# Fitting a nanobody to a LexA DNA-binding domain

The nanobody covers a patch of beta strands, flanked by helices and loops, on a LexA repressor DNA-binding domain-containing protein from the Asgard group. The surface mixes exposed hydrophobic side chains with charged and polar ones.

Target sequence: MSTDLTDLQQRVLALVSKDSHRPSAITRVLVSRRFPCDQNQVNQALLELEKKGLVERFTAKTWVATSKGQSEVQGT

Starting nanobody: QLQLVESGGGLVQAGGSLRLSCTASGSTYNMGWFRQGPGKEREFVAVILLIGGPTYYVDSVKGRFTISRDNAKNTLYLQMNSLKSEDTAVYYCAAKISSDLDQVYWGKGTRVTVSS

Here is the predicted structure of the unmutated complex.
Amino acid sequence: MSTDLTDLQQRVLALVSKDSHRPSAITRVLVSRRFPCDQNQVNQALLELEKKGLVERFTAKTWVATSKGQSEVQGT
Amino acid sequence: QLQLVESGGGLVQAGGSLRLSCTASGSTYNMGWFRQGPGKEREFVAVILLIGGPTYYVDSVKGRFTISRDNAKNTLYLQMNSLKSEDTAVYYCAAKISSDLDQVYWGKGTRVTVSS
């Protein structure tokens, strides 16, 4: 639990680690849970998480958590 | 160039099952199944990560489809159960060869038709 993540980045990582793998789906889930954001912000969060090795792109529209990203979410 | 060859598609009645296979010509990193239905964009179905990594599924197939791989045979599988007409699509195998390269390799696809 050593990585400094913004609140948005932390929420995006949690969703990618489970059920939401498309930026549009992630955005829709966050907005439905009353976390205001748009898809551009989600895309930027995904890019920052990628730089940290916590997620990776399978395709331009499909993101998955790495083993490191799964460990980050599960380290409570 | 990595080559991916899908097989196992066909015509099946709703509620039925099919097992898709995809054989890779060499070692792969992450692999997945995507599908393209009539008049739709190609969409994510399932991905399996290398080295005991997790599997991920689109919500509409969870509990019905199972992705697996046999690394000794360089083969990816998709077991499709409880098929619905909305599962009708061309199914594509996809693979990456490393975490460092963005190139995704695609098979030619195998057609699955689910009749009601």

All structures and binding effects here are computed, so experiments might tell a different story. Numbering runs sequentially along each chain, not by an antibody scheme, and residues belong to the nanobody unless labelled as the target's. Each mutant is compared with the parent sequence, meaning the best design so far.

## The target's strands and their rim

Q: What does N30->I + L49->M + Y56->Q + K96->Y do?

A: It brings a large predicted loss. In the parent sequence, N30 hydrogen-bonds to target E56, L49 rests against target V64, Y56 bonds to the target's Q70 and A65 backbone, and K96 bonds to the target's R57 backbone. The mutant cannot be placed reliably, and no single substitution can be blamed.

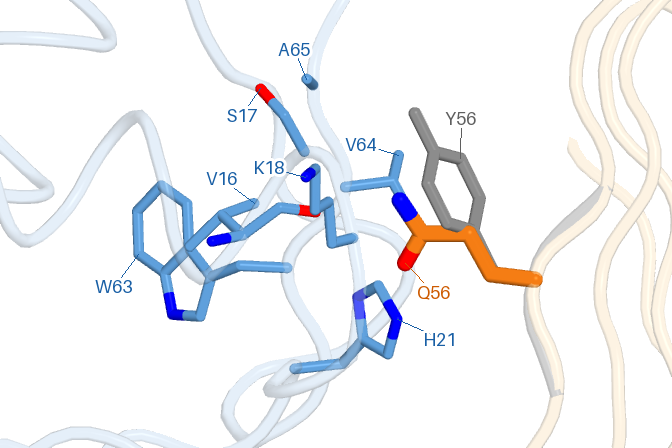
Y56->Q overlaid on the parent's pose near target S17, H21, V64 and A65, with the old side chain gray, the new one orange and target residues blue. These views use one predicted model apiece and draw its polar contacts as dashes; some don't hold up in repeat predictions, and the text doesn't count them.

Q: How does N30->S + P54->L fare?

A: This mutant is a far better predicted binder and becomes the parent sequence. S30 keeps the contacts with target E56 and F58. P54 only grazes target Q70, whereas L54 lies against target T66 and S67, perhaps thanks to its longer reach. Target E56 also trades a hydrogen bond from Y29 for a salt bridge with K96.

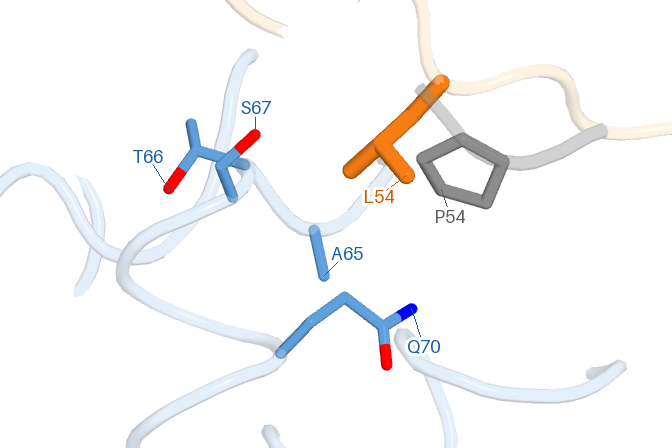
P54->L beside target A65, T66, S67 and Q70.

Q: What comes of I51->E + I97->T?

A: The predicted effect is neutral, and the parent sequence stays. E51 gains a backbone hydrogen bond to target S67, while neither residue at 97 holds a lasting contact.

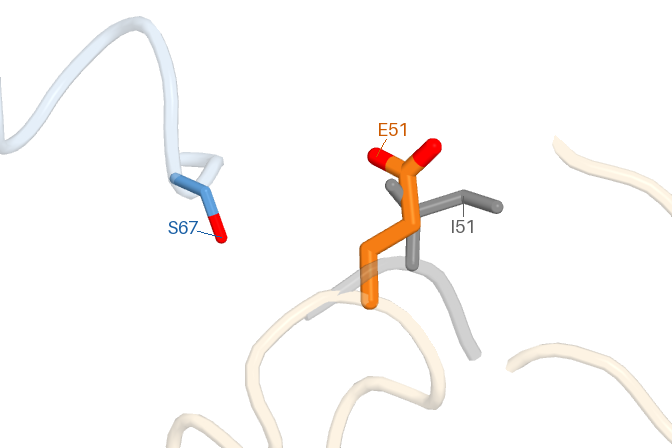
I51->E beside target S67.

Q: What about V47->N + D102->T?

A: The modelled interface deteriorates sharply, leaving no trustworthy placement. V47 sits against target F58, and D102 forms a salt bridge with target R57. Putting a polar amide beside the ring and removing the charge could both be costly.

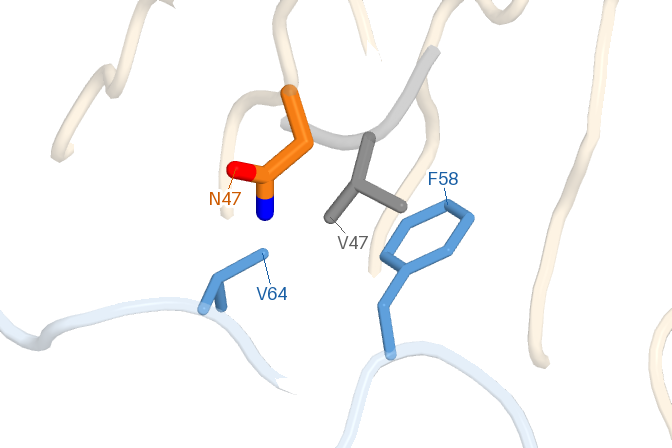
V47->N with target F58 and V64.

Q: How does L54->H + Y56->L compare?

A: It is a much poorer predicted binder, with no dependable binding geometry. Leucine lacks the hydroxyl and ring that Y56 offers the target around H21, V64, A65 and Q70. Histidine may also fit target T66 and S67 less well than L54 does.

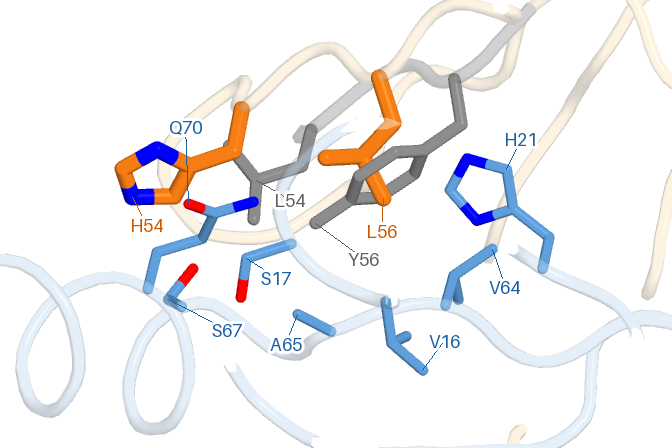
Y56->L and L54->H near target H21, V64, A65, S67 and Q70.

## Around the target's E56 and S67

Q: What follows from S30->N + I51->E?

A: A predicted gain, and both substitutions carry forward. Their own contacts explain little: N30 meets target E56 and F58 as serine does, and E51 only brushes target S67. Elsewhere, Y29 regains its bond to target E56 as K96 loses its salt bridge, L54 reaches target Q70, and Y56 meets target S17.

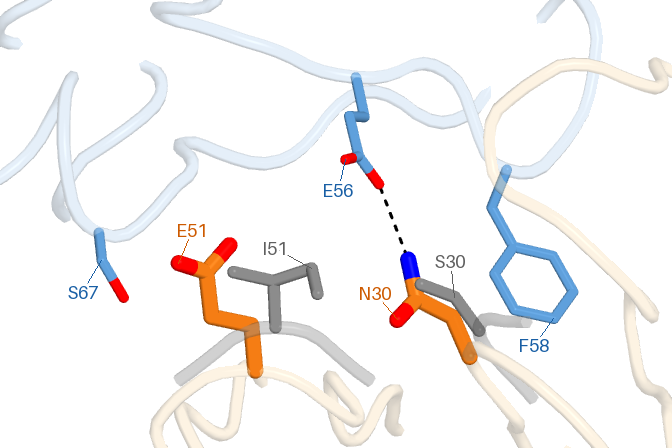
S30->N and I51->E with target E56, F58 and S67.

Q: What does N30->S + D100->P do?

A: The predicted effect is negative. P100 and L49 gain contact with target E56, and K96 bonds to the target's F58 backbone. Position 30, however, loses its hydrogen bond to target E56, which may outweigh those additions in this setting.

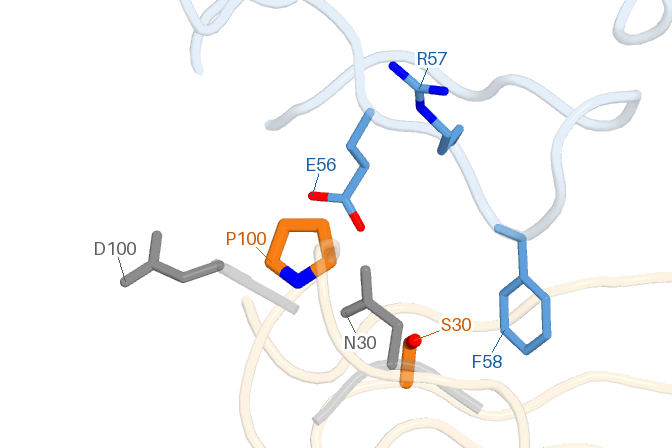
N30->S and D100->P near target E56, R57 and F58.

Q: And N30->Y + Y56->W?

A: The predicted loss is large, and the mutant finds no convincing pose. Both substitutions enlarge hydrogen-bonding residues, so crowding is plausible, either at target E56 and F58 or around target A65 and Q70.

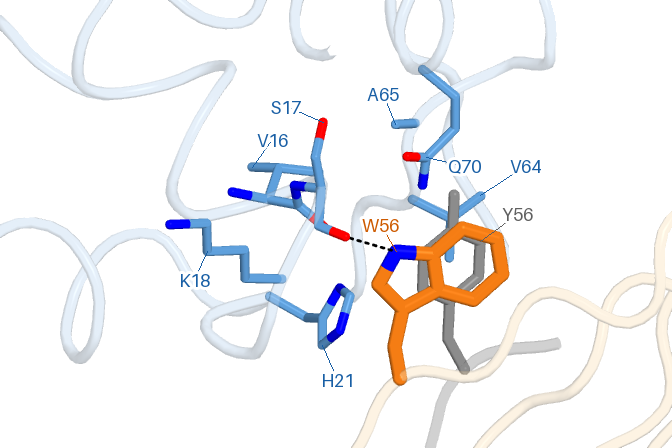
Y56->W near target S17, H21, V64, A65 and Q70.

Q: What happens with L50->W + D100->G?

A: The modelled interface deteriorates. Neither position steadily touches the target before or after, yet Y29 leaves target E56 and L54 leaves target Q70. The effect may be indirect, through loop shape.

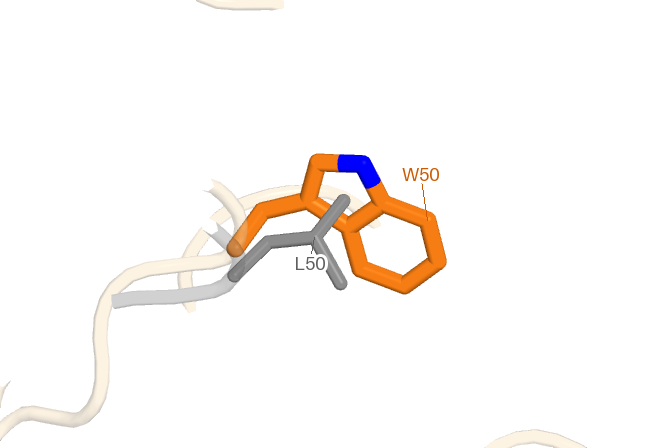
L50->W, with no target residue close enough to draw.

Q: How does G32->R + L54->H fare?

A: It is a far poorer predicted binder that cannot be positioned with confidence. G32 skims target F58, where arginine may lack room, and histidine replaces the leucine lying against target S67 and Q70.

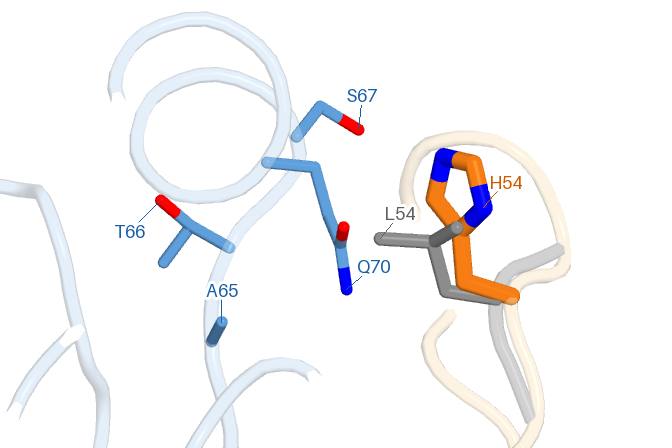
L54->H overlaid on the parent's pose near target A65, T66, S67 and Q70.

Q: What about N30->D + D102->P?

A: Predicted binding is essentially unchanged, so neither is kept. D30 still touches target F58 but swaps a hydrogen bond for a like charge beside target E56, which Y29 also leaves. New contacts of F34 with target T62 and W106 with target T59 may compensate. Position 102 has no steady contact in either design.

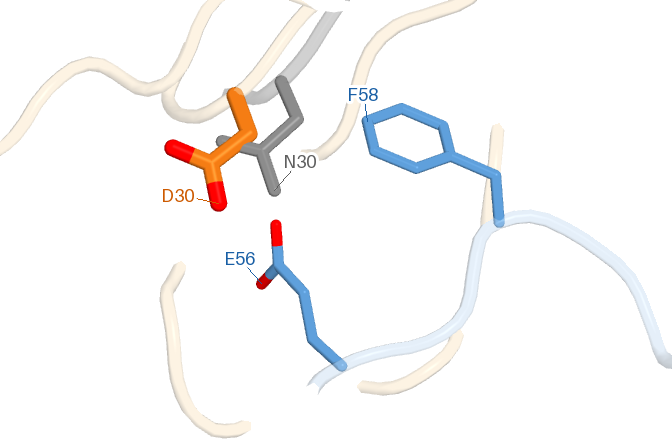
N30->D beside target E56 and F58.

## The nanobody's loops across the site

Q: What comes of Y29->K + L54->Q?

A: The predicted effect is strongly negative. K29 loses the tyrosine's hold on target E56, despite its complementary charge. Q54 merely brushes target Q70, whereas leucine nestles against both target S67 and Q70.

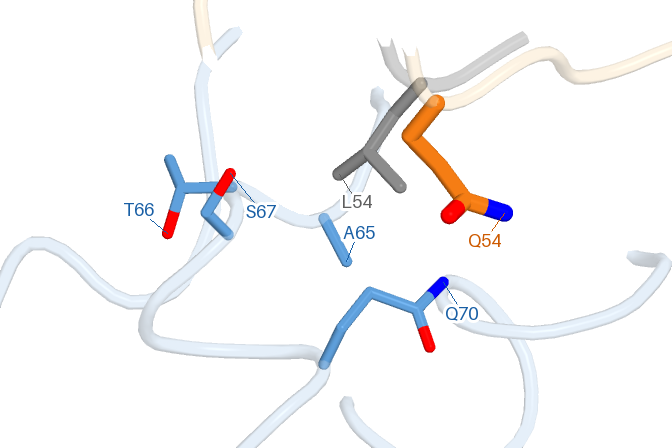
L54->Q with target A65, T66, S67 and Q70.

Q: What does L49->Y + L54->Q + Y56->L + D102->W do?

A: It gives a large predicted loss and no reliable pose. D102 has no steady contact to lose, but the other three parent residues cover the target around V64, S67 and Q70. Altering them together probably disrupts that fit.

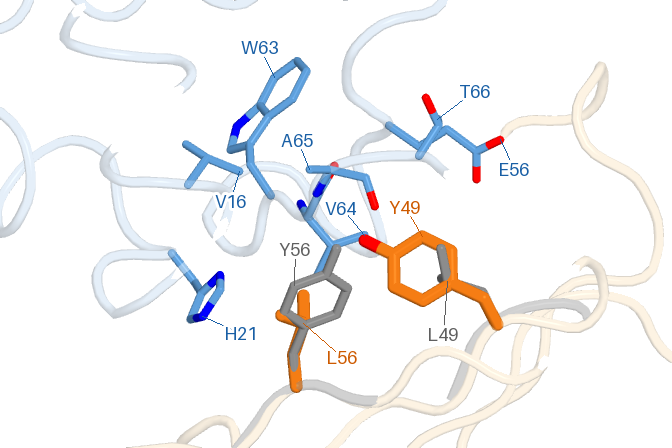
Y56->L and L49->Y overlaid on the parent's pose near target H21, E56, V64 and A65.

Q: How does N30->S + E51->D + S99->G + D100->P compare?

A: The modelled interface improves, and this becomes the parent sequence. The shorter D51 hydrogen-bonds to both the side chain and backbone of target S67, which E51 hardly touches. Target E56 loses Y29 but keeps its bond to position 30, gains contact with P100 and forms a salt bridge with K96. G99 makes no steady contact.

Because N30->S + D100->P alone is a predicted loss, the difference lies with E51->D, S99->G or both, perhaps through the new bonds or a more accommodating loop.

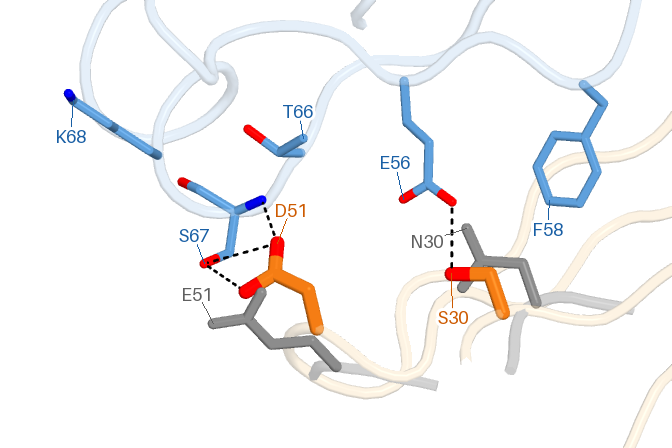
N30->S and E51->D near target E56, F58 and S67.

Q: What follows from G32->R + P100->V?

A: This is a much poorer predicted binder, with no settled placement. Arginine may again crowd target F58, while valine removes the rigid proline ring resting on target E56.

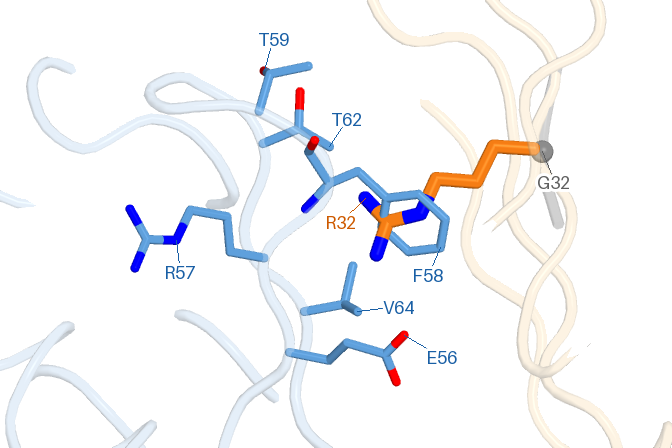
G32->R overlaid on the parent's pose near target E56, F58 and V64.

Q: And L49->H + P100->A + L101->I + V104->L?

A: The modelled interface deteriorates severely, and the pose is uncertain. All four parent residues touch the target: L49 at target F58 and V64, P100 at target E56, L101 at target E50, and V104 at target F58. A polar histidine on the hydrophobic patch is one possible cause.

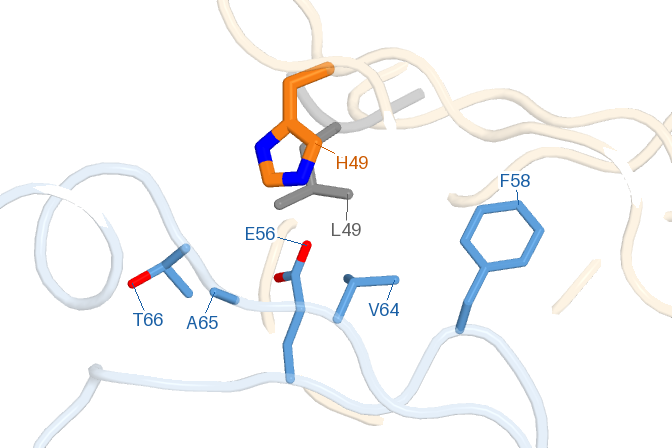
L49->H near target E56, F58 and V64.

## What this target wants

The best design overall carries N30->S + I51->D + P54->L + S99->G + D100->P. It is a far better predicted binder than the start, with a confidently modelled interface.

Final sequence: QLQLVESGGGLVQAGGSLRLSCTASGSTYSMGWFRQGPGKEREFVAVILLDGGLTYYVDSVKGRFTISRDNAKNTLYLQMNSLKSEDTAVYYCAAKISGPLDQVYWGKGTRVTVSS

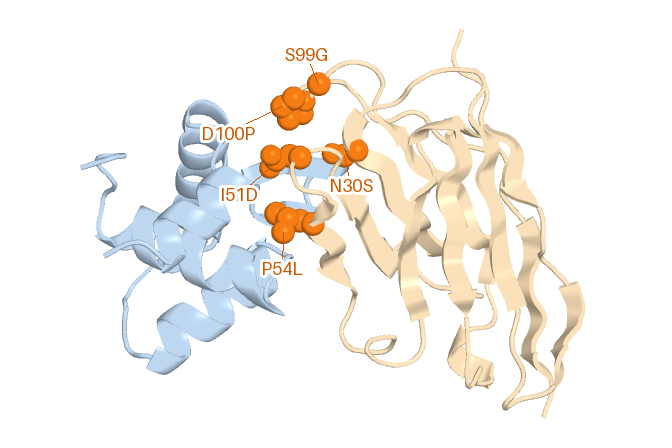
The final complex, with the target pale blue, the nanobody pale orange and side chains that differ from the start as orange spheres.

The predictions favor hydrophobic cover over the target's F58 and V64, supplied by F34, V47, L49 and V104. At the rim, they favor tyrosine at 56 for packing and hydrogen bonds, leucine at 54 against target T66 and S67, and a short hydrogen-bond acceptor such as aspartate at 51. Target E56 is well served by a small polar residue at 30 and lysine at 96, while K62 and E41 pair with the target's D19 and K61. Proline at 100 is favored only in the mutant that also has D51 and G99.

The predictions argue against bulk at 30 or 32, polar residues at 47, 49 or 54, and replacing Y56, though each warning comes from mutants with more than one substitution.